# Fitting a helical minibinder to a putative pre-16S rRNA nuclease

How do you cover a greasy patch of protein when charged groups and backbone atoms lie right beside it? Nonpolar side chains gain from being buried, but polar groups that lose their water need new partners. A site on a bacterial putative pre-16S rRNA nuclease poses this problem for an 83-residue minibinder.

Target sequence: MKLLGIDYGSKRVGIAFSDENGEFAIPKTVLNFSKNLLKEVIDLAKEKDIKEIVMGESKNYNGEANTILKESLKFKTELEKEGYIVHLEPEFMTSANAERFQGKNDMIDASAAALILQSFLDKRNVKR

Starting binder: PSEEERREKLAEQLIGDLLDAAKAVSRAAKSQAEKRRVLKAFVDIVVGIPSMNLEQLQEFDRRTKGLGPAARFKAMQEFVAAQ

Folding the sequences together gives this model.
């Protein structure tokens, strides 16, 4: 079953897909924050017949991170209302590492989404 | 098909080929540290592909086609680094 990964907590939103068997995460694209973001993610999920989504979960409680956390949980709820199973994957990178990935390259956020998704896949597959 | 359609189809093919090679290399890895390095290299290669035009992708395909998994993964990594 193919899964979709989301890095929601950057200046942009990173998207990754798993392969057909849910073994490897593949960076896909980066989306801008906009009023159309939910629709864009749903369109991508429908195109690939995806039912399960993995979102990164920040544990950081500084001012900006708290706002992003609230928005990401609201986004998770909106996806669940649309019938998706949404998993939260603890952030495996420090804040400094996350900042280094974000803002350096047009596809950096997609790389982060892939690493988040891969962390979930590794745990699910038990044979890492 | 348009040049962009041909570019996208070839890019998808190359990502699939890269995925197959990365899986084979990862299965052969002797440690979790090696497996993690393969994953990061795979991700770095994949994110480089969208910036390539059709001619670059055709050269990528020519240089990597027919190689065994380890050689192909290495060649793909080197090609992206050179762009």

At the start, the binder's first helix lays Leu19, Ala22 and Lys23 against target Phe24, with Lys23 also forming salt bridges to target Asp19 and Glu23. Its second helix presents Leu39, Phe42, Val43, Val46 and Val47 to a target surface that includes Phe24, Ile26, Pro27, Met107 and Leu115.

Every structure and outcome here is predicted by a model, and none is measured. Each variant is built on and compared with the best design so far, called the template. Replacements always refer to the binder.

## 1. Leu19→Lys

Leu19, on the binder's first helix, rests against target Phe24 and Ile26. The predicted effect of lysine on affinity is detrimental. The model cannot place this variant reliably, but a charge would plausibly be unwelcome beside those nonpolar side chains.

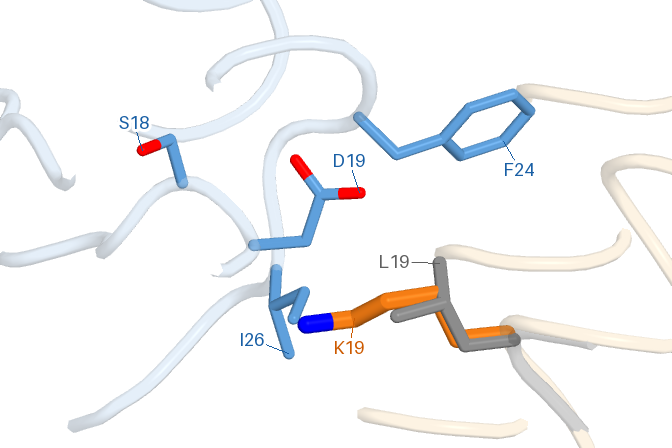
Leu19→Lys overlaid on the template's pose, with the old side chain gray, the new one orange, and target Asp19, Phe24 and Ile26 blue. Only one of the repeated predictions is pictured each time, with dashes for its possible hydrogen bonds; some don't hold up in repeat predictions, and the text doesn't count them.

## 2. Val46→Ile

Val46, on the binder's second helix, touches target Pro27. Following its replacement by isoleucine, the target is expected to be bound far less well. No dependable pose emerges, so we can only suspect that the spot lacks room for an extra carbon.

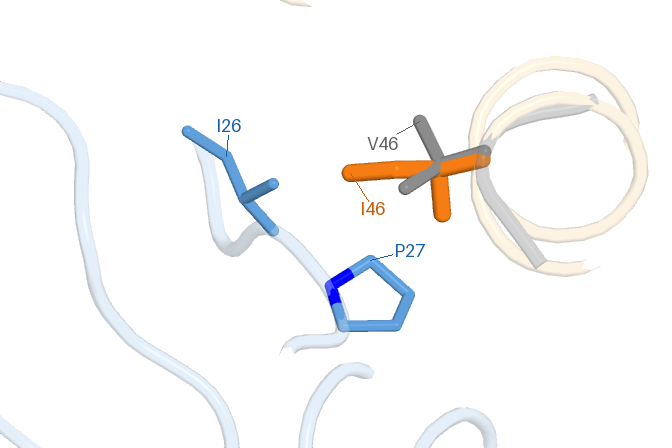
Val46→Ile overlaid on the template's pose, beside target Ile26 and Pro27.

## 3. Lys40→Leu + Pro50→Arg

On the second helix, binder Lys40 grazes target Phe101, and binder Pro50 just reaches target Met107. With both replacements in place, the binder is predicted to outperform the template by a wide margin, and it becomes the new template.

Leu40 lies against target Arg100, which also gains a salt bridge to binder Asp44. Arg50 hydrogen-bonds to the backbone of target Pro27 and leans on target Lys28, despite their like charges. Removing proline may also steady the helix. Because the replacements come together, neither can claim the gain alone.

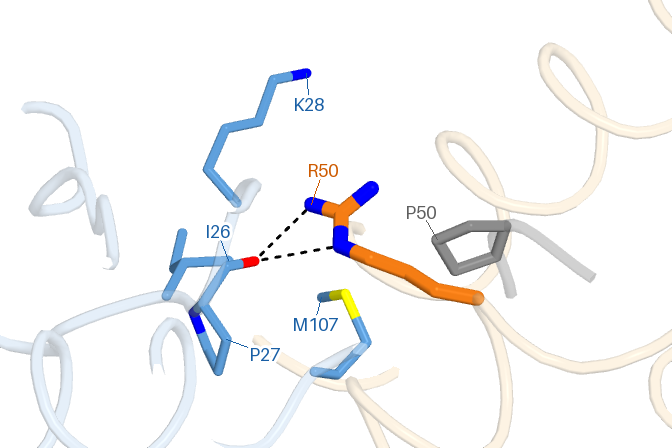
Pro50→Arg with target Ile26, Pro27, Lys28 and Met107.

## 4. Leu19→Lys

In the new template, binder Leu19 touches target Phe24. Relative to that design, lysine greatly weakens the modelled association. It settles against target Asp19 without forming a salt bridge, and its contact with the aromatic ring is gone. A nearby acid apparently does not repay the loss of nonpolar packing.

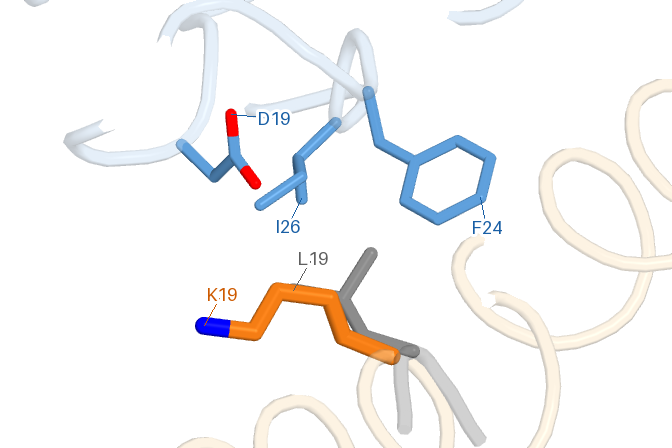
Leu19→Lys with target Asp19, Phe24 and Ile26.

## 5. Leu19→Trp

Let's talk about Leu19→Trp, which swaps the leucine beside target Phe24 for a large aromatic group. It is predicted to hurt binding badly. The model finds no convincing placement, which leaves the cause uncertain, but tryptophan may be too bulky. Hydrophobicity alone does not seem to be enough here.

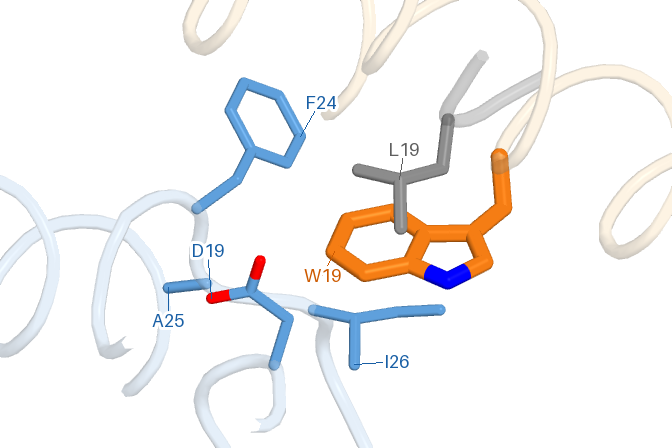
Leu19→Trp near target Asp19, Phe24, Ala25 and Ile26.

## 6. Arg50→Met

Binder Arg50 hydrogen-bonds to the backbone of target Pro27 while lying against the positive target Lys28. The expected effect of methionine on affinity is unfavorable. Met50 touches target Pro27, Lys28 and Met107 and removes the like-charge pairing, but its side chain cannot donate a hydrogen bond. That bond probably gains more than the repulsion costs.

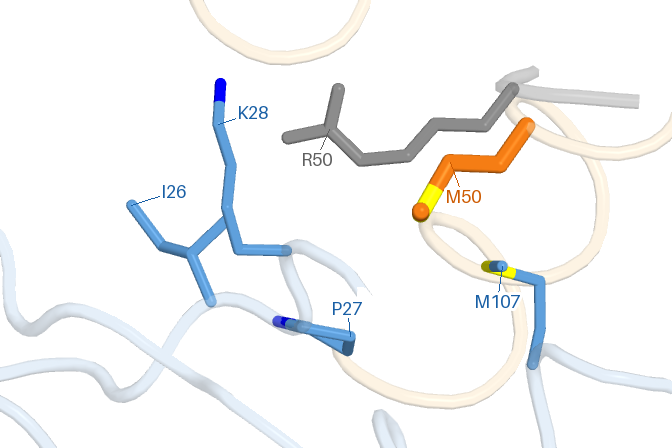
Arg50→Met beside target Pro27, Lys28 and Met107.

## 7. Arg50→Trp

The same arginine, with its contacts to target Pro27 and Lys28, now gives way to tryptophan. Following this replacement, the target is predicted to be held less tightly than by the template.

Trp50 meets only target Met107. Elsewhere, binder Lys23 gains packing against target Asp19, while binder Val43 loses target Pro27. Tryptophan can donate a hydrogen bond, but its rigid ring may be unable to aim it at the backbone.

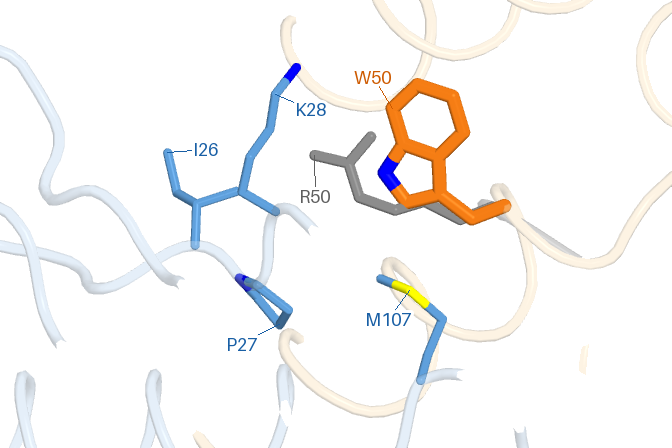
Arg50→Trp beside target Pro27, Lys28 and Met107.

## 8. Ser51→Gln

Binder Ser51, on the second helix, has no lasting contact with the target. With glutamine in place, the binder outperforms the template in the prediction, and the replacement is carried forward. Gln51 rests on target Met107, so the longer side chain likely spans a gap that serine cannot.

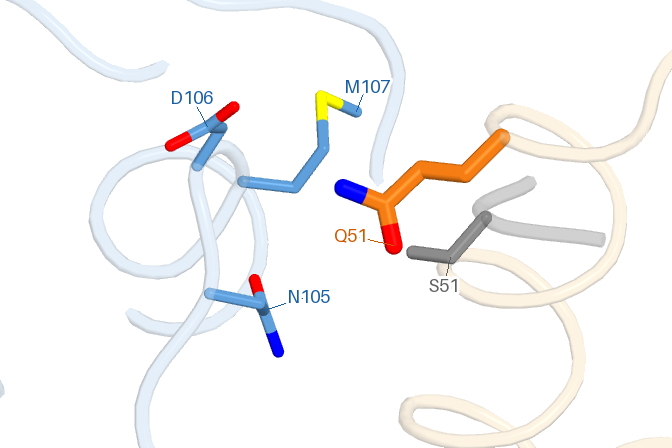
Ser51→Gln with target Asn105, Asp106 and Met107.

## 9. Phe60→Leu

Phe60 belongs to the binder's third helix and makes no consistent target contact. Relative to the template, leucine leaves the computed association about the same, and phenylalanine stays.

Leu60 does not engage the target either, which probably explains the tie. Packing shuffles elsewhere: binder Leu39 and Gln51 pick up target Phe24 and Asn105 respectively, while binder Lys23 and Val46 ease off target Glu23 and Ile26.

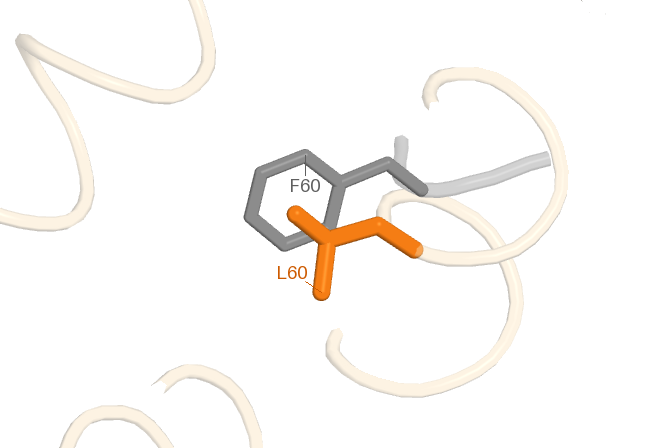
Phe60→Leu, with no target residue near enough to draw.

## 10. Val43→Lys

Consider Val43→Lys, at a second-helix position that touches target Pro27 and Ser111. It is not expected to change binding appreciably, so the template stands.

Lys43 keeps those contacts, reaches target Ala114 and Leu115, and hydrogen-bonds to target Ser111. Binder Leu39 gains target Phe24, while binder Lys23 loses packing against target Glu23. The cost of partly burying a charge may cancel the added contacts.

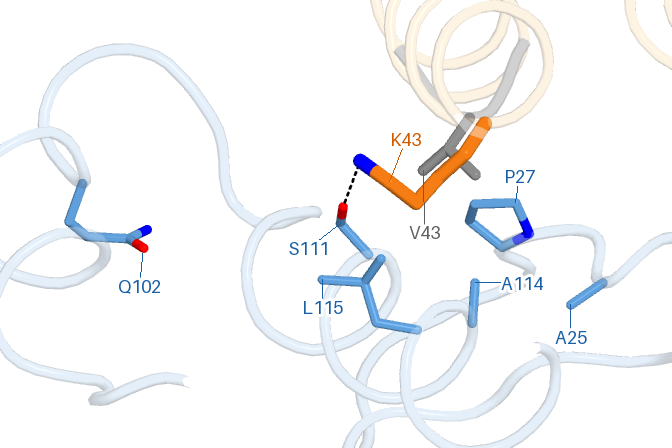
Val43→Lys among target Pro27, Ser111, Ala114 and Leu115.

## 11. Leu19→Thr + Ser26→Met

Binder Leu19 now touches target Asp19 and Phe24, and Ser26, on the same binder helix, skims that ring. The pair's predicted effect on affinity is detrimental.

Both new side chains contact target Phe24. Binder Leu39 gains target Leu115, and binder Lys23 loses packing against target Glu23. Small, polar threonine may be a poor substitute for leucine, though methionine could share the blame.

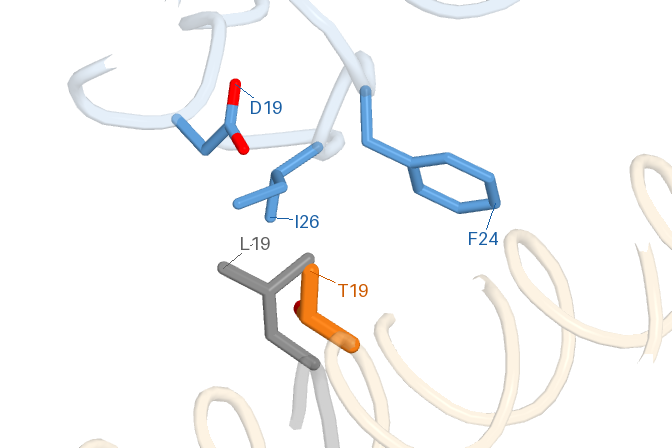
Leu19→Thr with target Asp19, Phe24 and Ile26.

## 12. Leu19→Ile

Here the leucine against target Asp19 and Phe24 becomes its isomer. Following the replacement, the target is expected to be bound less well. Ile19 contacts target Ile26 instead, and the salt bridge from binder Glu12 to target Lys28 disappears. Since size and greasiness hardly change, shape is the likely cause: isoleucine branches closer to the backbone.

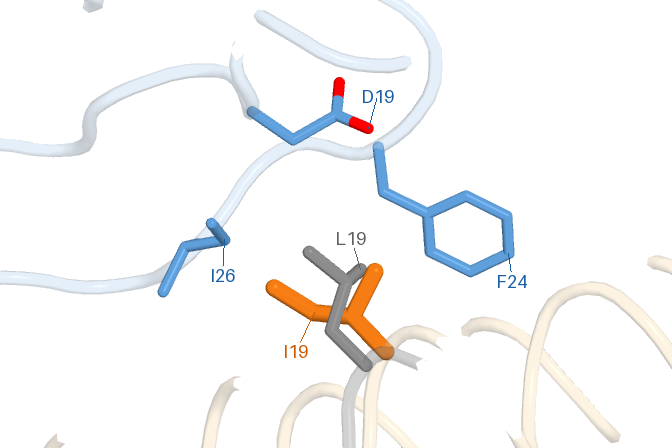
Leu19→Ile with target Asp19, Phe24 and Ile26.

## 13. Arg27→Tyr + Val47→His

Binder Arg27, on the first helix, forms a salt bridge with target Glu23, while binder Val47 sits against target Pro27 and Met107. With both replaced, the binder is predicted to fall far short of the template.

There is no trustworthy pose to inspect. Losing the charge pair, pushing a polar ring into a nonpolar spot, or both could be responsible.

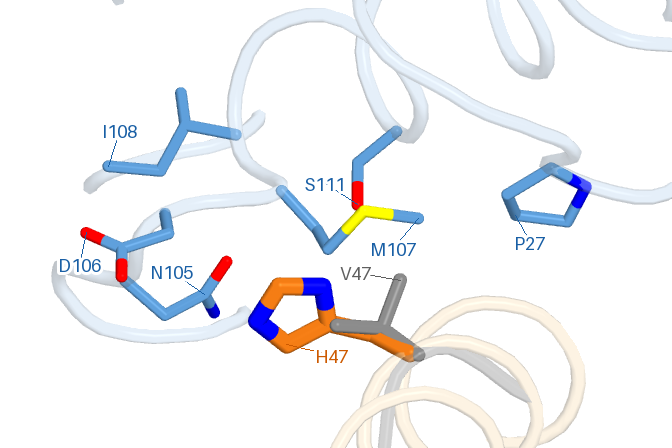
Val47→His overlaid on the template's pose, near target Pro27, Met107 and Ser111.

## 14. Leu19→Val + Leu40→Pro

Binder Leu19 contacts target Asp19 and Phe24, while binder Leu40 only brushes target Leu115 in this template. Together, the replacements sharply weaken the modelled association.

Val19 touches target Asp19 and Ile26, and Pro40 meets target Phe101. Binder Leu39 gains target Leu115, but binder Gln51 loses target Met107. Valine misses the aromatic ring and proline probably distorts the second helix, although their effects cannot be separated.

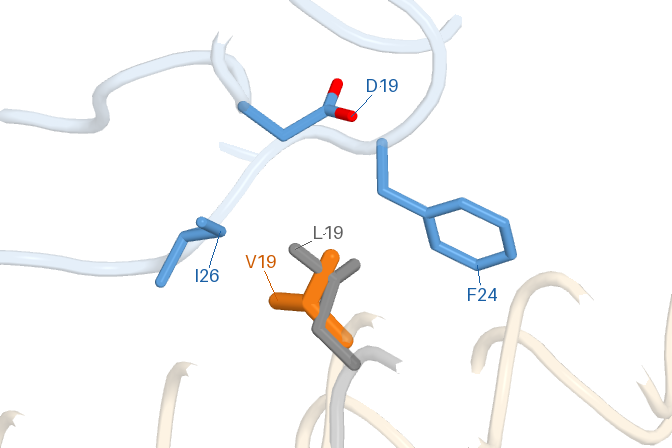
Leu19→Val with target Asp19, Phe24 and Ile26.

## 15. Arg50→Thr

Let's turn to Arg50→Thr. The arginine now hydrogen-bonds to the backbone of target Pro27 and Lys28 and lies along target Lys28 and Met107. Replacing it is predicted to hurt binding severely.

Thr50 scarcely reaches target Met107, and the binder shifts. Binder Glu12, Val47 and Gln51 lose their respective contacts with target Lys28, Pro27 and Met107. Threonine seems too short to anchor this end of the helix.

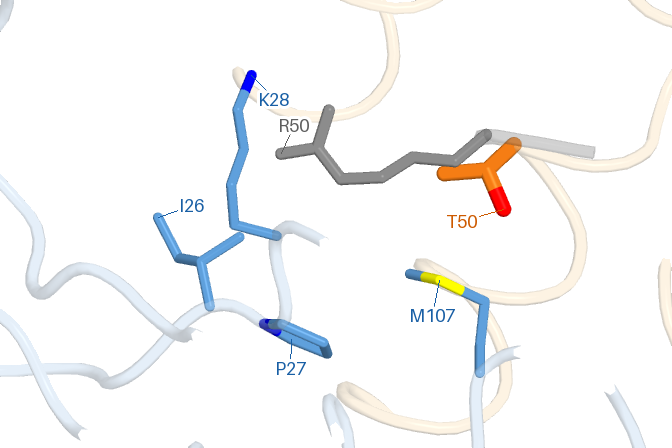
Arg50→Thr beside target Pro27, Lys28 and Met107.

## 16. Lys23→Arg

Binder Lys23 forms salt bridges with target Asp19 and Glu23 and touches target Phe24. No clear effect on affinity is expected from arginine, and lysine is retained.

Arg23 keeps target Asp19 and Phe24 but lets go of target Glu23, while binder Leu39 gains target Phe24. A long, positive side chain of either kind appears adequate.

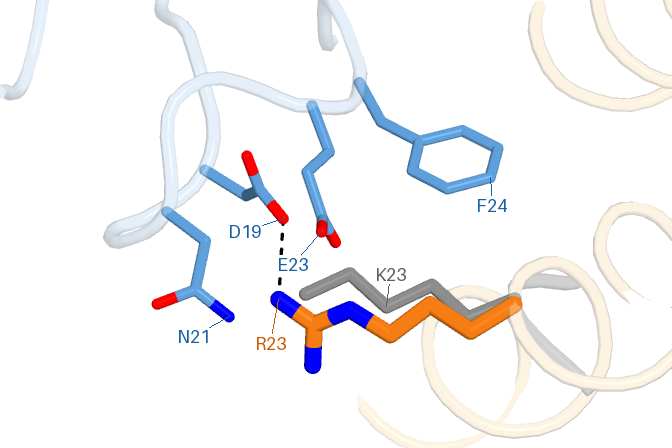
Lys23→Arg with target Asp19, Glu23 and Phe24.

## 17. Leu39→Tyr

In the template, Leu39 on the binder's second helix touches target Gln118. Following its replacement by tyrosine, the target is predicted to be bound better, and this variant becomes the template.

Tyr39 fits against target Phe24, Ala25, Leu115 and Gln118 and hydrogen-bonds to the backbone of target Ala25 and Ala114, although binder Val43 loses target Pro27. The ring likely fills the space more fully while its hydroxyl satisfies nearby polar atoms.

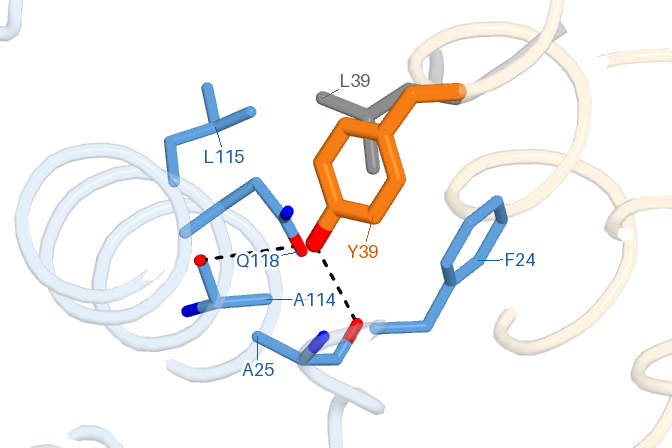
Leu39→Tyr among target Phe24, Ala25, Ala114, Leu115 and Gln118.

## What this target wants

The best design carries Leu39→Tyr + Lys40→Leu + Pro50→Arg + Ser51→Gln. It is predicted to bind far better than the start, and its interface is modelled with confidence.

Final binder: PSEEERREKLAEQLIGDLLDAAKAVSRAAKSQAEKRRVYLAFVDIVVGIRQMNLEQLQEFDRRTKGLGPAARFKAMQEFVAAQ

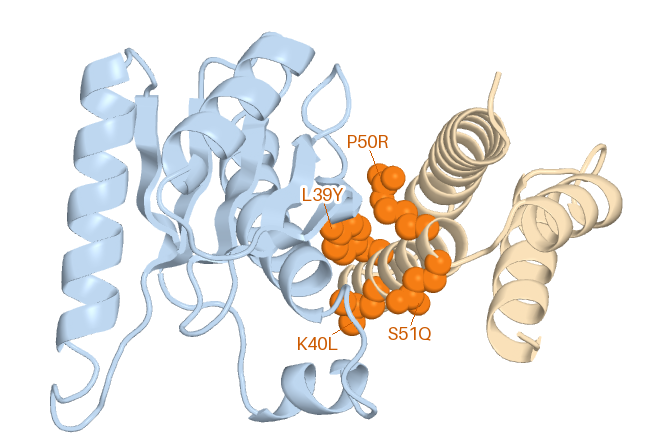
The final complex, with the target pale blue, the binder pale orange, and side chains that differ from the start as orange spheres.

The predictions favor a closely fitted nonpolar center. Binder Leu19, Ala22 and Phe42 gather around target Phe24, while binder Val46 and Val47 cover target Ile26, Pro27 and Met107. Leucine fares best of everything tried at position 19, and valine beats isoleucine at 46.

Around that center, they favor side chains that both pack and hydrogen-bond to the target's backbone: tyrosine at binder position 39 and arginine at 50. Glutamine at 51 extends the coverage of target Met107, and binder Leu40 lies against target Arg100. Salt bridges link binder Glu12 to target Lys28, binder Asp44 to target Arg100, and binder Lys23 to target Asp19 and Glu23.

The modelled binder tolerates arginine at 23, lysine at 43 and leucine at 60, without clear gain. The predictions argue against charge, bulk or early branching at 19, extra size at 46, and giving up arginine at 50. Methionine at 26, tyrosine at 27, proline at 40 and histidine at 47 also warrant caution, though each appears only as half of a losing pair.